# Reading a nanobody interface with a DegV family protein

The starting design is a nanobody (VHH) that sits against a helix, loop and strand of its target, a DegV family protein from a Clostridiaceae bacterium. All structures and binding outcomes here are computed, and none has been measured.

Target sequence: MTRGTMDVIRKLSDKMPDNTKEAVINYIENTDTAIGVYNALKTKAPYLPIKLRKSGPVLAIHVGLGFVSVSYITE

Starting nanobody: EVQLQASGGGLVQAGGSLRLSCAASRSYARFKYNGWYRQAPGKQRELVASIDYRGILNYPDSVKGRFAISRDNAENTVYLQMNSLKPEDTAVYYCNTISSTGKEFWGQGTQVTVSS

Folding the sequences together gives this model.
């Protein structure tokens, strides 16, 4: 895993609010980074429900195929 | 829907080995992730092994070199080989997967007890 990928995984997983009830990991083609984020979140919060959600090609035009983000659900 | 069945737990002496199995109702070839977790009494559940769709493995330091995850797509089964078992490995072991649609599925636990 590259250093840049590890930095993205750390950045996304460190943003988790304390009162998080669920997380959705959004990606387009970058499944590797999405799984890396999943592992990092499960390490921090083993009971947190997590879904991986693949986004459609329209978003890819705007943000690029390497896009990964996390939506944290607090209530 | 994916159904997971974890099995292979039992009582073993320290230094011994066990192999856990996690059989799925569907082929693992299409899954993004398979993991094994454990929970000892009074402790939080923790990851002990995972394998992703590319075959990339992940282990915490506490089991690295002693535990090995593998999968058999023909049998729709993911395994956890546990060697050099210690009393602190005593826990209920759970398997999970992330399906092709991105949803998590969990099996019921199987008890592993390591006597001194």
């Amino acid at each position: 895993m590259t250093r840049g990928t590890m930095d993205v995984i750390r950045k996304l997983s460190d943003k988790m609010p304390d009162n998080t009830k669920e997380a959705v990991i959004n990606y387009i083609e970058n499944t590797d980074t999405a799984i890396g984020v999943y592992n990092a979140l499960k390490t921090k919060a083993p009971y947190l429900p997590i879904k991986l959600r693949k986004s459609g090609p329209v978003l890819a035009i705007h943000v690029g195929l390497g896009f990964v983000s996390v939506s944290y659900i607090t209530e | 829907e994916v159904q997971l069945q974890a099995s292979g737990g039992g009582l073993v002496q320290a230094g011994g080995s066990l192999r856990l199995s996690c059989a799925a109702s569907r082929s693992y070839a299409r899954f993004k992730y398979n993991g094994w977790y454990r929970q000892a009494p009074g402790k939080q559940r923790e990851l002990v092994a995972s394998i992703d769709y590319r075959g990339i493995l992940n282990y915490p330091d506490s089991v690295k070199g002693r535990f090995a995850i593998s999968r058999d797509n023909a049998e729709n089964t993911v395994y956890l080989q546990m060697n050099s078992l210690k009393p602190e490995d005593t826990a209920v072991y759970y398997c999970n997967t992330i399906s092709s649609t991105g949803k998590e599925f969990w099996g019921q636990g199987t008890q592993v007890t390591v006597s001194s």

Numbering runs sequentially along each chain, without an antibody scheme. Target residues are labelled as such, and all others belong to the nanobody.

Tyr33 in the CDR1 loop and Asp52, Tyr53 and Arg54 in CDR2 meet the helix around target Asp32, Ile35 and Tyr38. CDR3 reaches target Tyr38 and Lys42, along with the strand bearing target Ile50 and Leu52. Framework residues Gln39 and Arg45 contact target Tyr47 in the loop.

Each trial is compared with the reference, the best design so far.

## Trial 1: Ser50→Glu and Asp52→Gly

In CDR2, Ser50 grazes target Asn39 and Asp52 rests on target Ile35. Suppose they become glutamate and glycine: is that a predicted upgrade for binding?

Result: No, a downgrade. The variant cannot be placed reliably. Added charge at 50 or lost packing at 52 could be responsible, but the trial does not separate them.

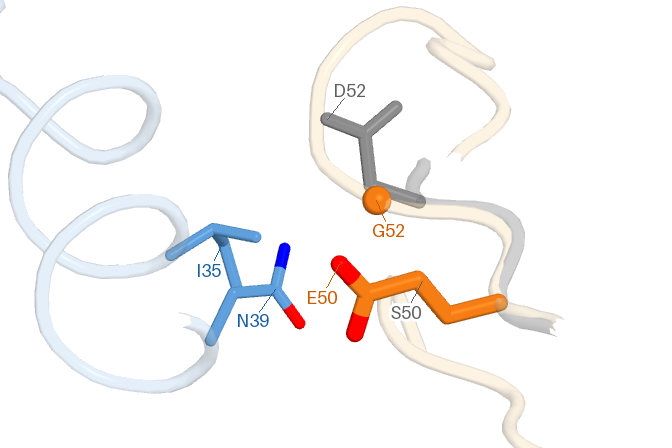
Ser50→Glu and Asp52→Gly on the earlier pose, with old side chains gray, new ones orange, and target Ile35 and Asn39 blue. Throughout, dashed lines are the polar contacts of just the one model drawn; the discussion ignores those that don't recur across predictions.

## Trial 2: Arg54→Asn

Arg54 in CDR2 forms a salt bridge with target Asp32. If the reference acquires asparagine here, which way does predicted binding move?

Result: Upward, and the mutation is carried forward. Asn54 only brushes target Asp32, and Tyr53 loses its packing on target Thr31. These contacts do not explain the gain.

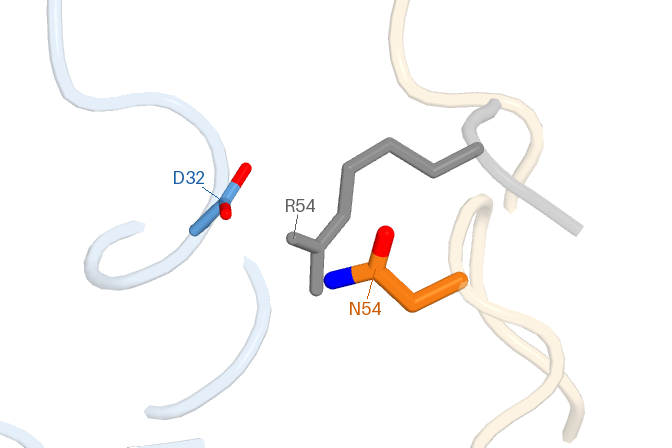
Arg54→Asn beside target Asp32.

## Trial 3: Phe31→Ile

Phe31 in CDR1 lies against target Tyr27, Thr31, Ile35 and Leu52. Claim: isoleucine here improves predicted binding. Agree or disagree?

Result: Disagree; it fares worse, and its pose is uncertain. A smaller, branched side chain probably cannot span the surface that the ring covers.

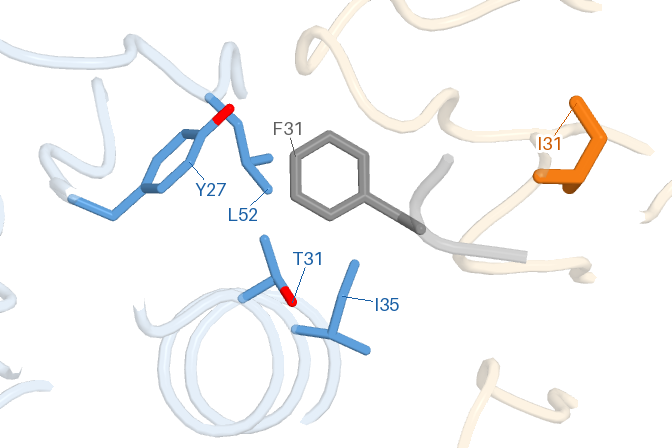
Phe31→Ile on the earlier pose, with target Tyr27, Thr31, Ile35 and Leu52.

## Trial 4: Tyr33→Arg

Tyr33 in CDR1 packs against target Ile35 and Tyr38. Is arginine predicted to be an improvement?

Result: No, a large step backward. No dependable pose emerges. A long, positive side chain may be a poor match for this largely nonpolar patch.

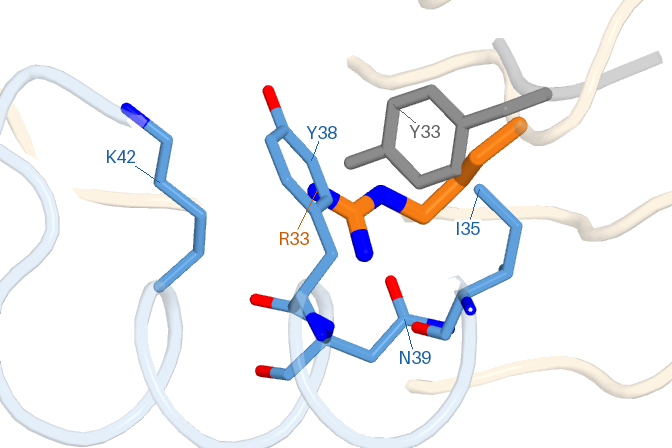
Tyr33→Arg on the earlier pose, with target Ile35, Tyr38, Asn39 and Lys42.

## Trial 5: Ile98→Leu

Ile98 in CDR3 contacts target Tyr38 and Leu52. Does leucine make the modelled nanobody stick better?

Result: Yes, predicted binding improves, and Leu98 is kept. It touches the same two residues, while Tyr37 gains packing on target Pro46 and Ser50 loses a hydrogen bond to target Asn39. Leucine's different branching may fit better between helix and strand.

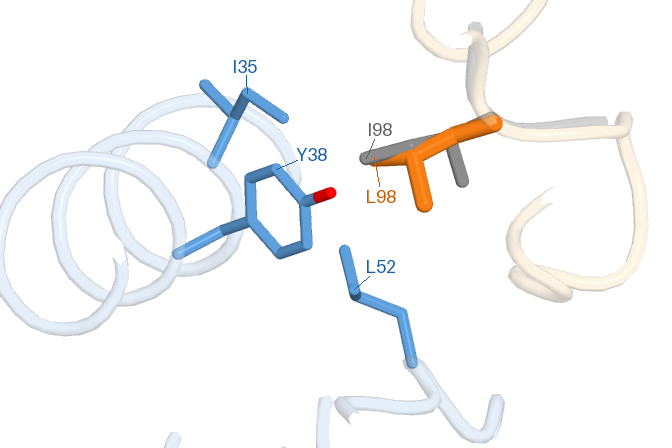
Ile98→Leu among target Ile35, Tyr38 and Leu52.

## Trial 6: Tyr53→Phe

Tyr53 in CDR2 rests on target Thr31 and hydrogen-bonds to target Asp32. With phenylalanine, is predicted binding tightened or loosened?

Result: Loosened greatly, with no trustworthy pose. Only the hydroxyl is removed, which suggests that its bond to target Asp32 is an important anchor.

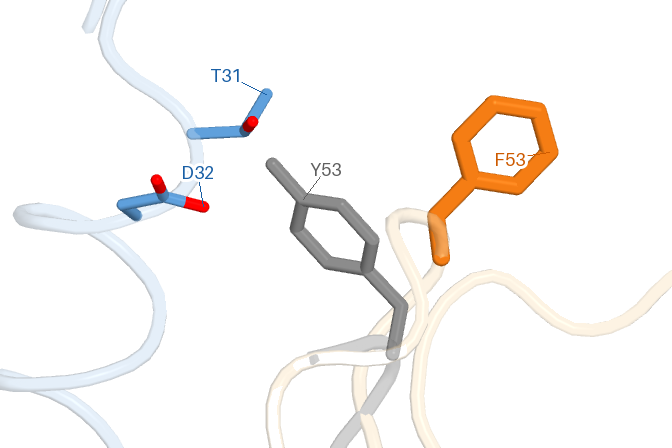
Tyr53→Phe beside target Thr31 and Asp32.

## Trial 7: Gly102→Glu

Gly102 in CDR3 shares a backbone-to-backbone hydrogen bond with target Leu52. Would swapping in glutamate upgrade predicted binding?

Result: No, it is a large downgrade. Glu102 hydrogen-bonds to target Tyr27 and packs against target Tyr27 and Leu52, but the backbone bond disappears, as does Glu104's packing on target Ile50. A side chain here probably keeps CDR3 from lying close to the strand.

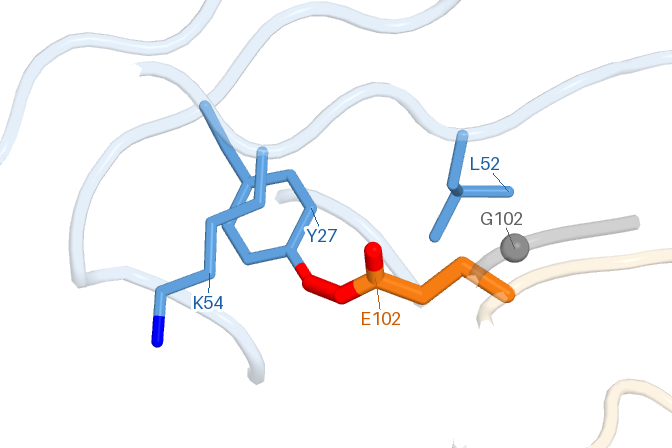
Gly102→Glu with target Tyr27, Leu52 and Lys54.

## Trial 8: Leu98→Glu

Leu98 in CDR3 sits against target Tyr38 and Leu52. If it becomes glutamate, where does computed binding go?

Result: Sharply downward. The pose is unreliable, but burying a charge against aromatic and aliphatic side chains is a likely cost.

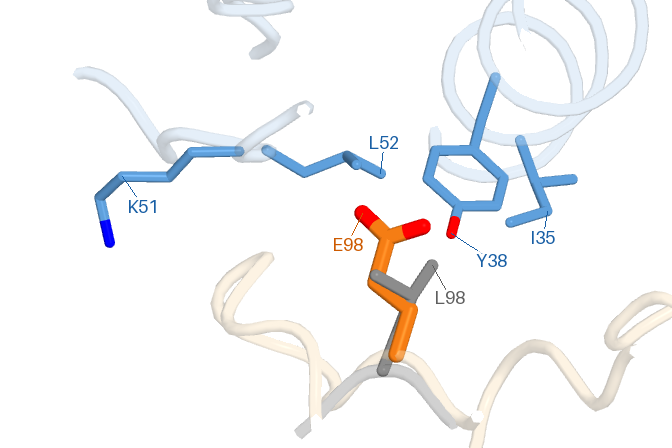
Leu98→Glu on the earlier pose, with target Ile35, Tyr38, Lys51 and Leu52.

## Trial 9: Arg30→Ser and Thr101→Ser

Arg30 in CDR1 has no consistent target contact, and Thr101 in CDR3 skims target Leu52. Claim: two serines give a better predicted binder. Agree or disagree?

Result: Disagree; it is worse. Contacts at both positions are unchanged, and Ser50 regains its hydrogen bond to target Asn39. Nothing in this accounts for the decline or singles out either mutation.

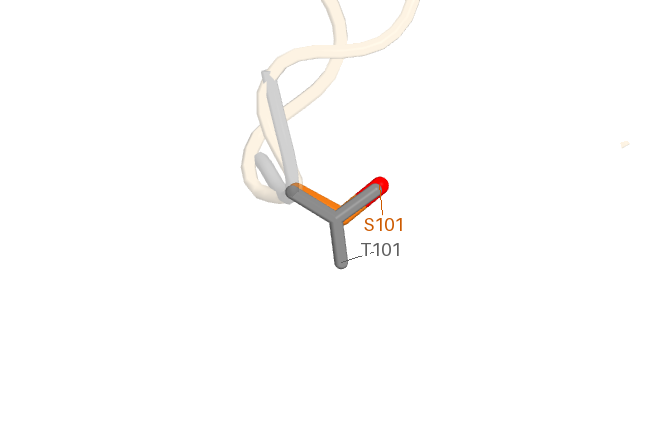
Thr101→Ser, with no target residue near enough to draw.

## Trial 10: Asp52→Thr

Asp52 in CDR2 leans on target Ile35. Is threonine expected to improve on the reference?

Result: Yes, an improvement, and it is carried forward. Thr52 keeps that contact, Leu47 gains packing on target Thr43, and Ser50 bonds to target Asn39, although Gln39 releases target Tyr47. A neutral side chain with a methyl group plausibly suits the nonpolar isoleucine better than a carboxylate does.

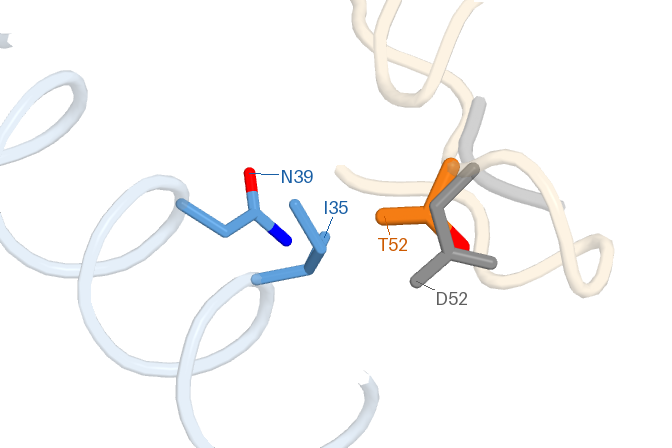
Asp52→Thr beside target Ile35 and Asn39.

## Trial 11: Gly102→Ile

Gly102 pairs with the backbone of target Leu52. Does isoleucine at this CDR3 position strengthen predicted binding?

Result: No, it makes it much worse. Ile102 packs against target Ile35 and Leu52 but loses the backbone bond. Gln44 gains contact with target Tyr47, while Tyr37, Tyr53 and Asn54 lose interactions with target Lys42, Thr31 and Asp32, respectively. The added bulk seems to shift the wider interface.

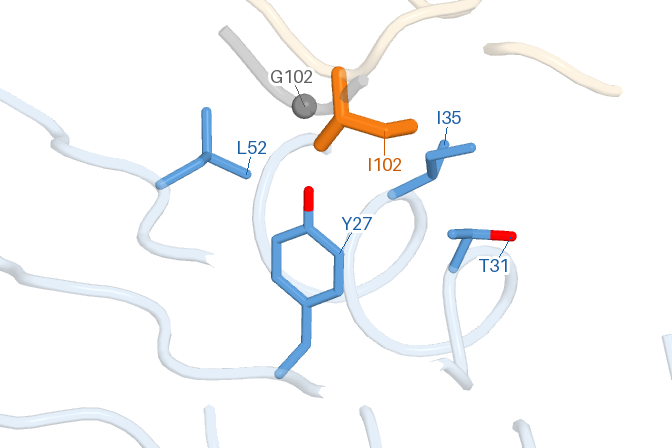
Gly102→Ile with the old binder laid onto the new pose, near target Tyr27, Thr31, Ile35 and Leu52.

## Trial 12: Asn58→Tyr

Asn58 in CDR2 hydrogen-bonds to target Thr43. Does tyrosine tighten or loosen modelled binding?

Result: It loosens it. Tyr58 rests on target Thr43 without the hydrogen bond, and the packing apparently does not compensate.

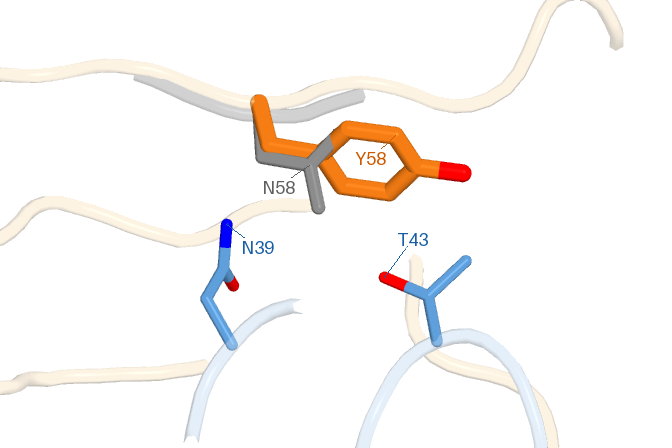
Asn58→Tyr beside target Asn39 and Thr43.

## Trial 13: Lys32→Leu and Tyr33→Asn

In CDR1, Lys32 touches target Ile35, while Tyr33 now lies on target Tyr38 and Asn39. Suppose they become leucine and asparagine: is that a predicted upgrade?

Result: Yes, an upgrade, and both join the reference. Leu32 packs against target Ile35; Asn33 contacts target Ile35 and Tyr38 and hydrogen-bonds to target Asn39. Gln39 regains its bond to target Tyr47, while Leu47 and Asn58 lose their interactions with target Thr43, and Ser50 its bond to target Asn39. The nonpolar leucine, the new hydrogen bond or both may help.

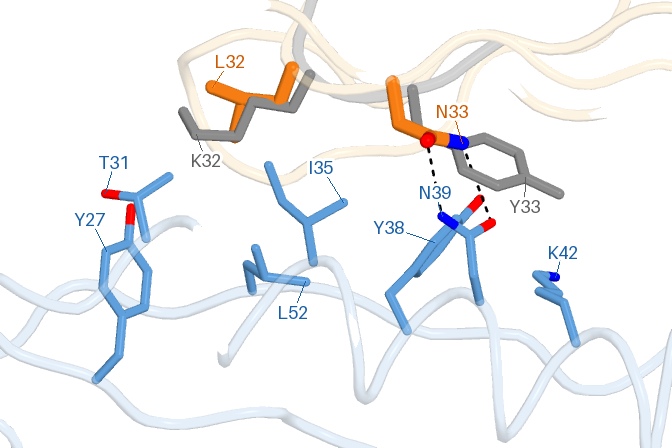
Lys32→Leu and Tyr33→Asn, with target residues including Ile35, Tyr38 and Asn39.

## Trial 14: Ile56→Leu

Ile56 in CDR2 makes no lasting contact with the target. If the reference acquires leucine here, which way does predicted binding move?

Result: Probably nowhere, so the reference stands. Leu56 just reaches target Met1, suggesting a peripheral position.

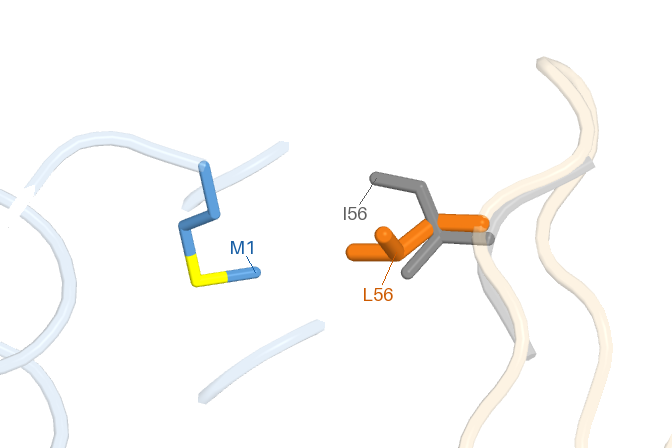
Ile56→Leu near target Met1.

## Trial 15: Glu104→Asp

Glu104 in CDR3 forms a salt bridge with target Lys42, hydrogen-bonds to target Tyr38 and the backbone of target Ile50, and packs against those last two. Claim: aspartate improves computed binding. Agree or disagree?

Result: Disagree; it is far worse. Asp104 keeps the interactions with target Tyr38 and Lys42 but loses both with target Ile50. Being one carbon shorter, it probably cannot bridge helix and strand.

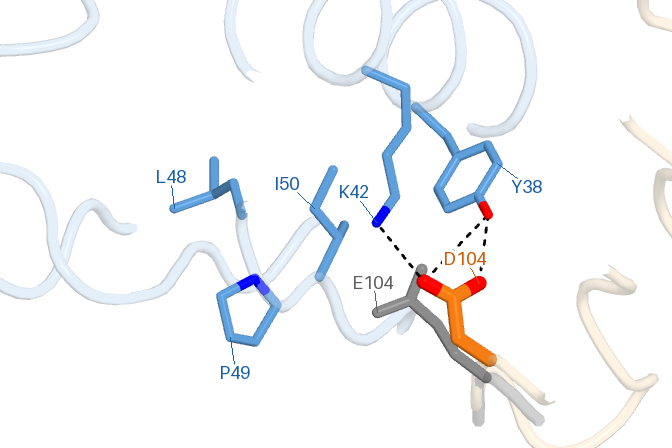
Glu104→Asp with target Tyr38, Lys42, Leu48, Pro49 and Ile50.

## Trial 16: Gly102→Tyr

Gly102 links the CDR3 backbone to that of target Leu52. Is tyrosine predicted to improve on it?

Result: No, a large step backward. Tyr102 hydrogen-bonds to target Tyr27 and contacts target Tyr27, Leu52 and Lys54, while Glu104 stops packing on target Ile50. As with glutamate and isoleucine, the lost backbone bond is the likely problem.

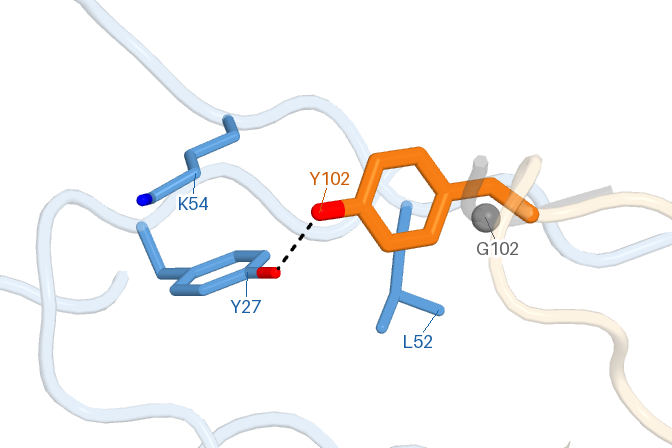
Gly102→Tyr with target Tyr27, Leu52 and Lys54.

## Trial 17: Asn54→Arg

Asn54 in CDR2 now hydrogen-bonds to target Asp32. Does restoring arginine make the modelled nanobody stick better?

Result: No, predicted binding stays roughly level, and Asn54 remains. Arg54 recovers its packing and salt bridge with target Asp32. Asparagine's earlier advantage may depend on the surrounding sequence, but the salt bridge brings no evident gain in either setting.

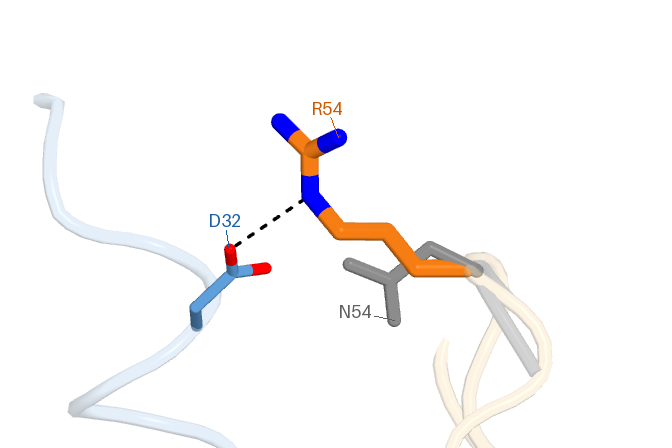
Asn54→Arg beside target Asp32.

## Trial 18: Ser50→Arg and Tyr53→Phe

In CDR2, Ser50 lightly touches target Asn39, while Tyr53 bonds to target Asp32 and rests on target Ile35. With arginine and phenylalanine, is predicted binding tightened or loosened?

Result: Loosened greatly, and the variant has no reliable placement. Tyr53→Phe alone causes a large drop in trial 6, so the missing hydroxyl may be explanation enough. The contribution of Arg50 is unknown.

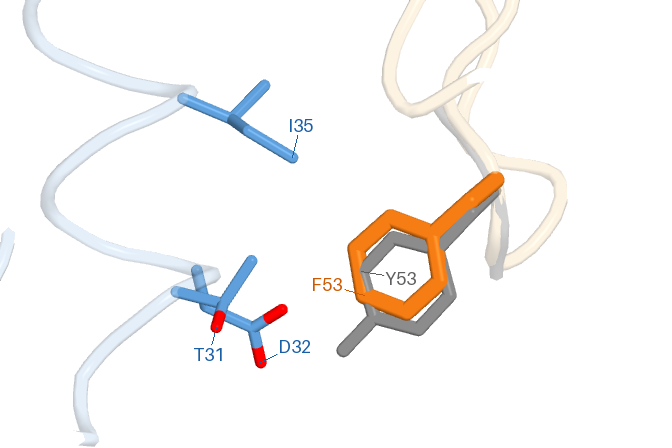
Tyr53→Phe with target Thr31, Asp32 and Ile35.

## The final design

The best design is the reference from trial 13, carrying Lys32→Leu, Tyr33→Asn, Asp52→Thr, Arg54→Asn and Ile98→Leu. It is predicted to bind far better than the start, and its interface is modelled with confidence.

Final nanobody: EVQLQASGGGLVQAGGSLRLSCAASRSYARFLNNGWYRQAPGKQRELVASITYNGILNYPDSVKGRFAISRDNAENTVYLQMNSLKPEDTAVYYCNTLSSTGKEFWGQGTQVTVSS

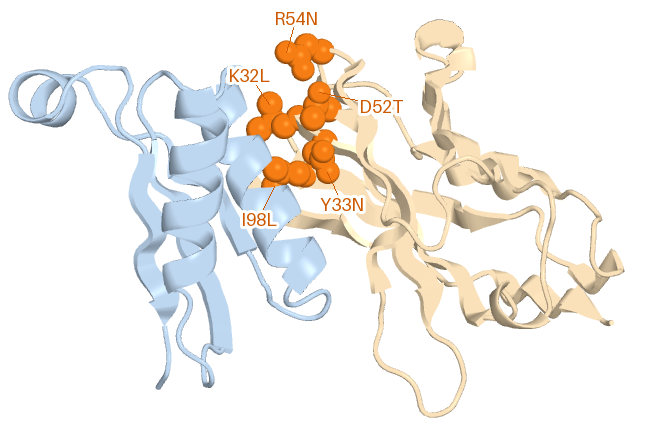
The final complex, with the target pale blue, the nanobody pale orange and its mutated side chains as orange spheres.

## What this target wants

Along the helix, the predictions favor uncharged partners for target Ile35: Phe31, Thr52, and the jointly introduced Leu32 and Asn33, the last also bonding to target Asn39. At target Asp32, they favor the Tyr53 hydroxyl, with asparagine serving at least as well as arginine at 54.

Between helix and strand, they favor nonpolar Leu98 against target Tyr38 and Leu52, glycine at 102 for backbone pairing, and the full length of Glu104 to reach target Tyr38, Lys42 and Ile50 together. Asn96 also bonds to target Tyr38, and Tyr37, Gln39 and Arg45 meet the target loop, though no trial tests these four.

The predictions argue against arginine at 33, glutamate at 98, tyrosine at 58, isoleucine at 31, removing the hydroxyl at 53 and shortening 104. They also disfavor every side chain tried at 102, where extra contacts come at the cost of a backbone hydrogen bond.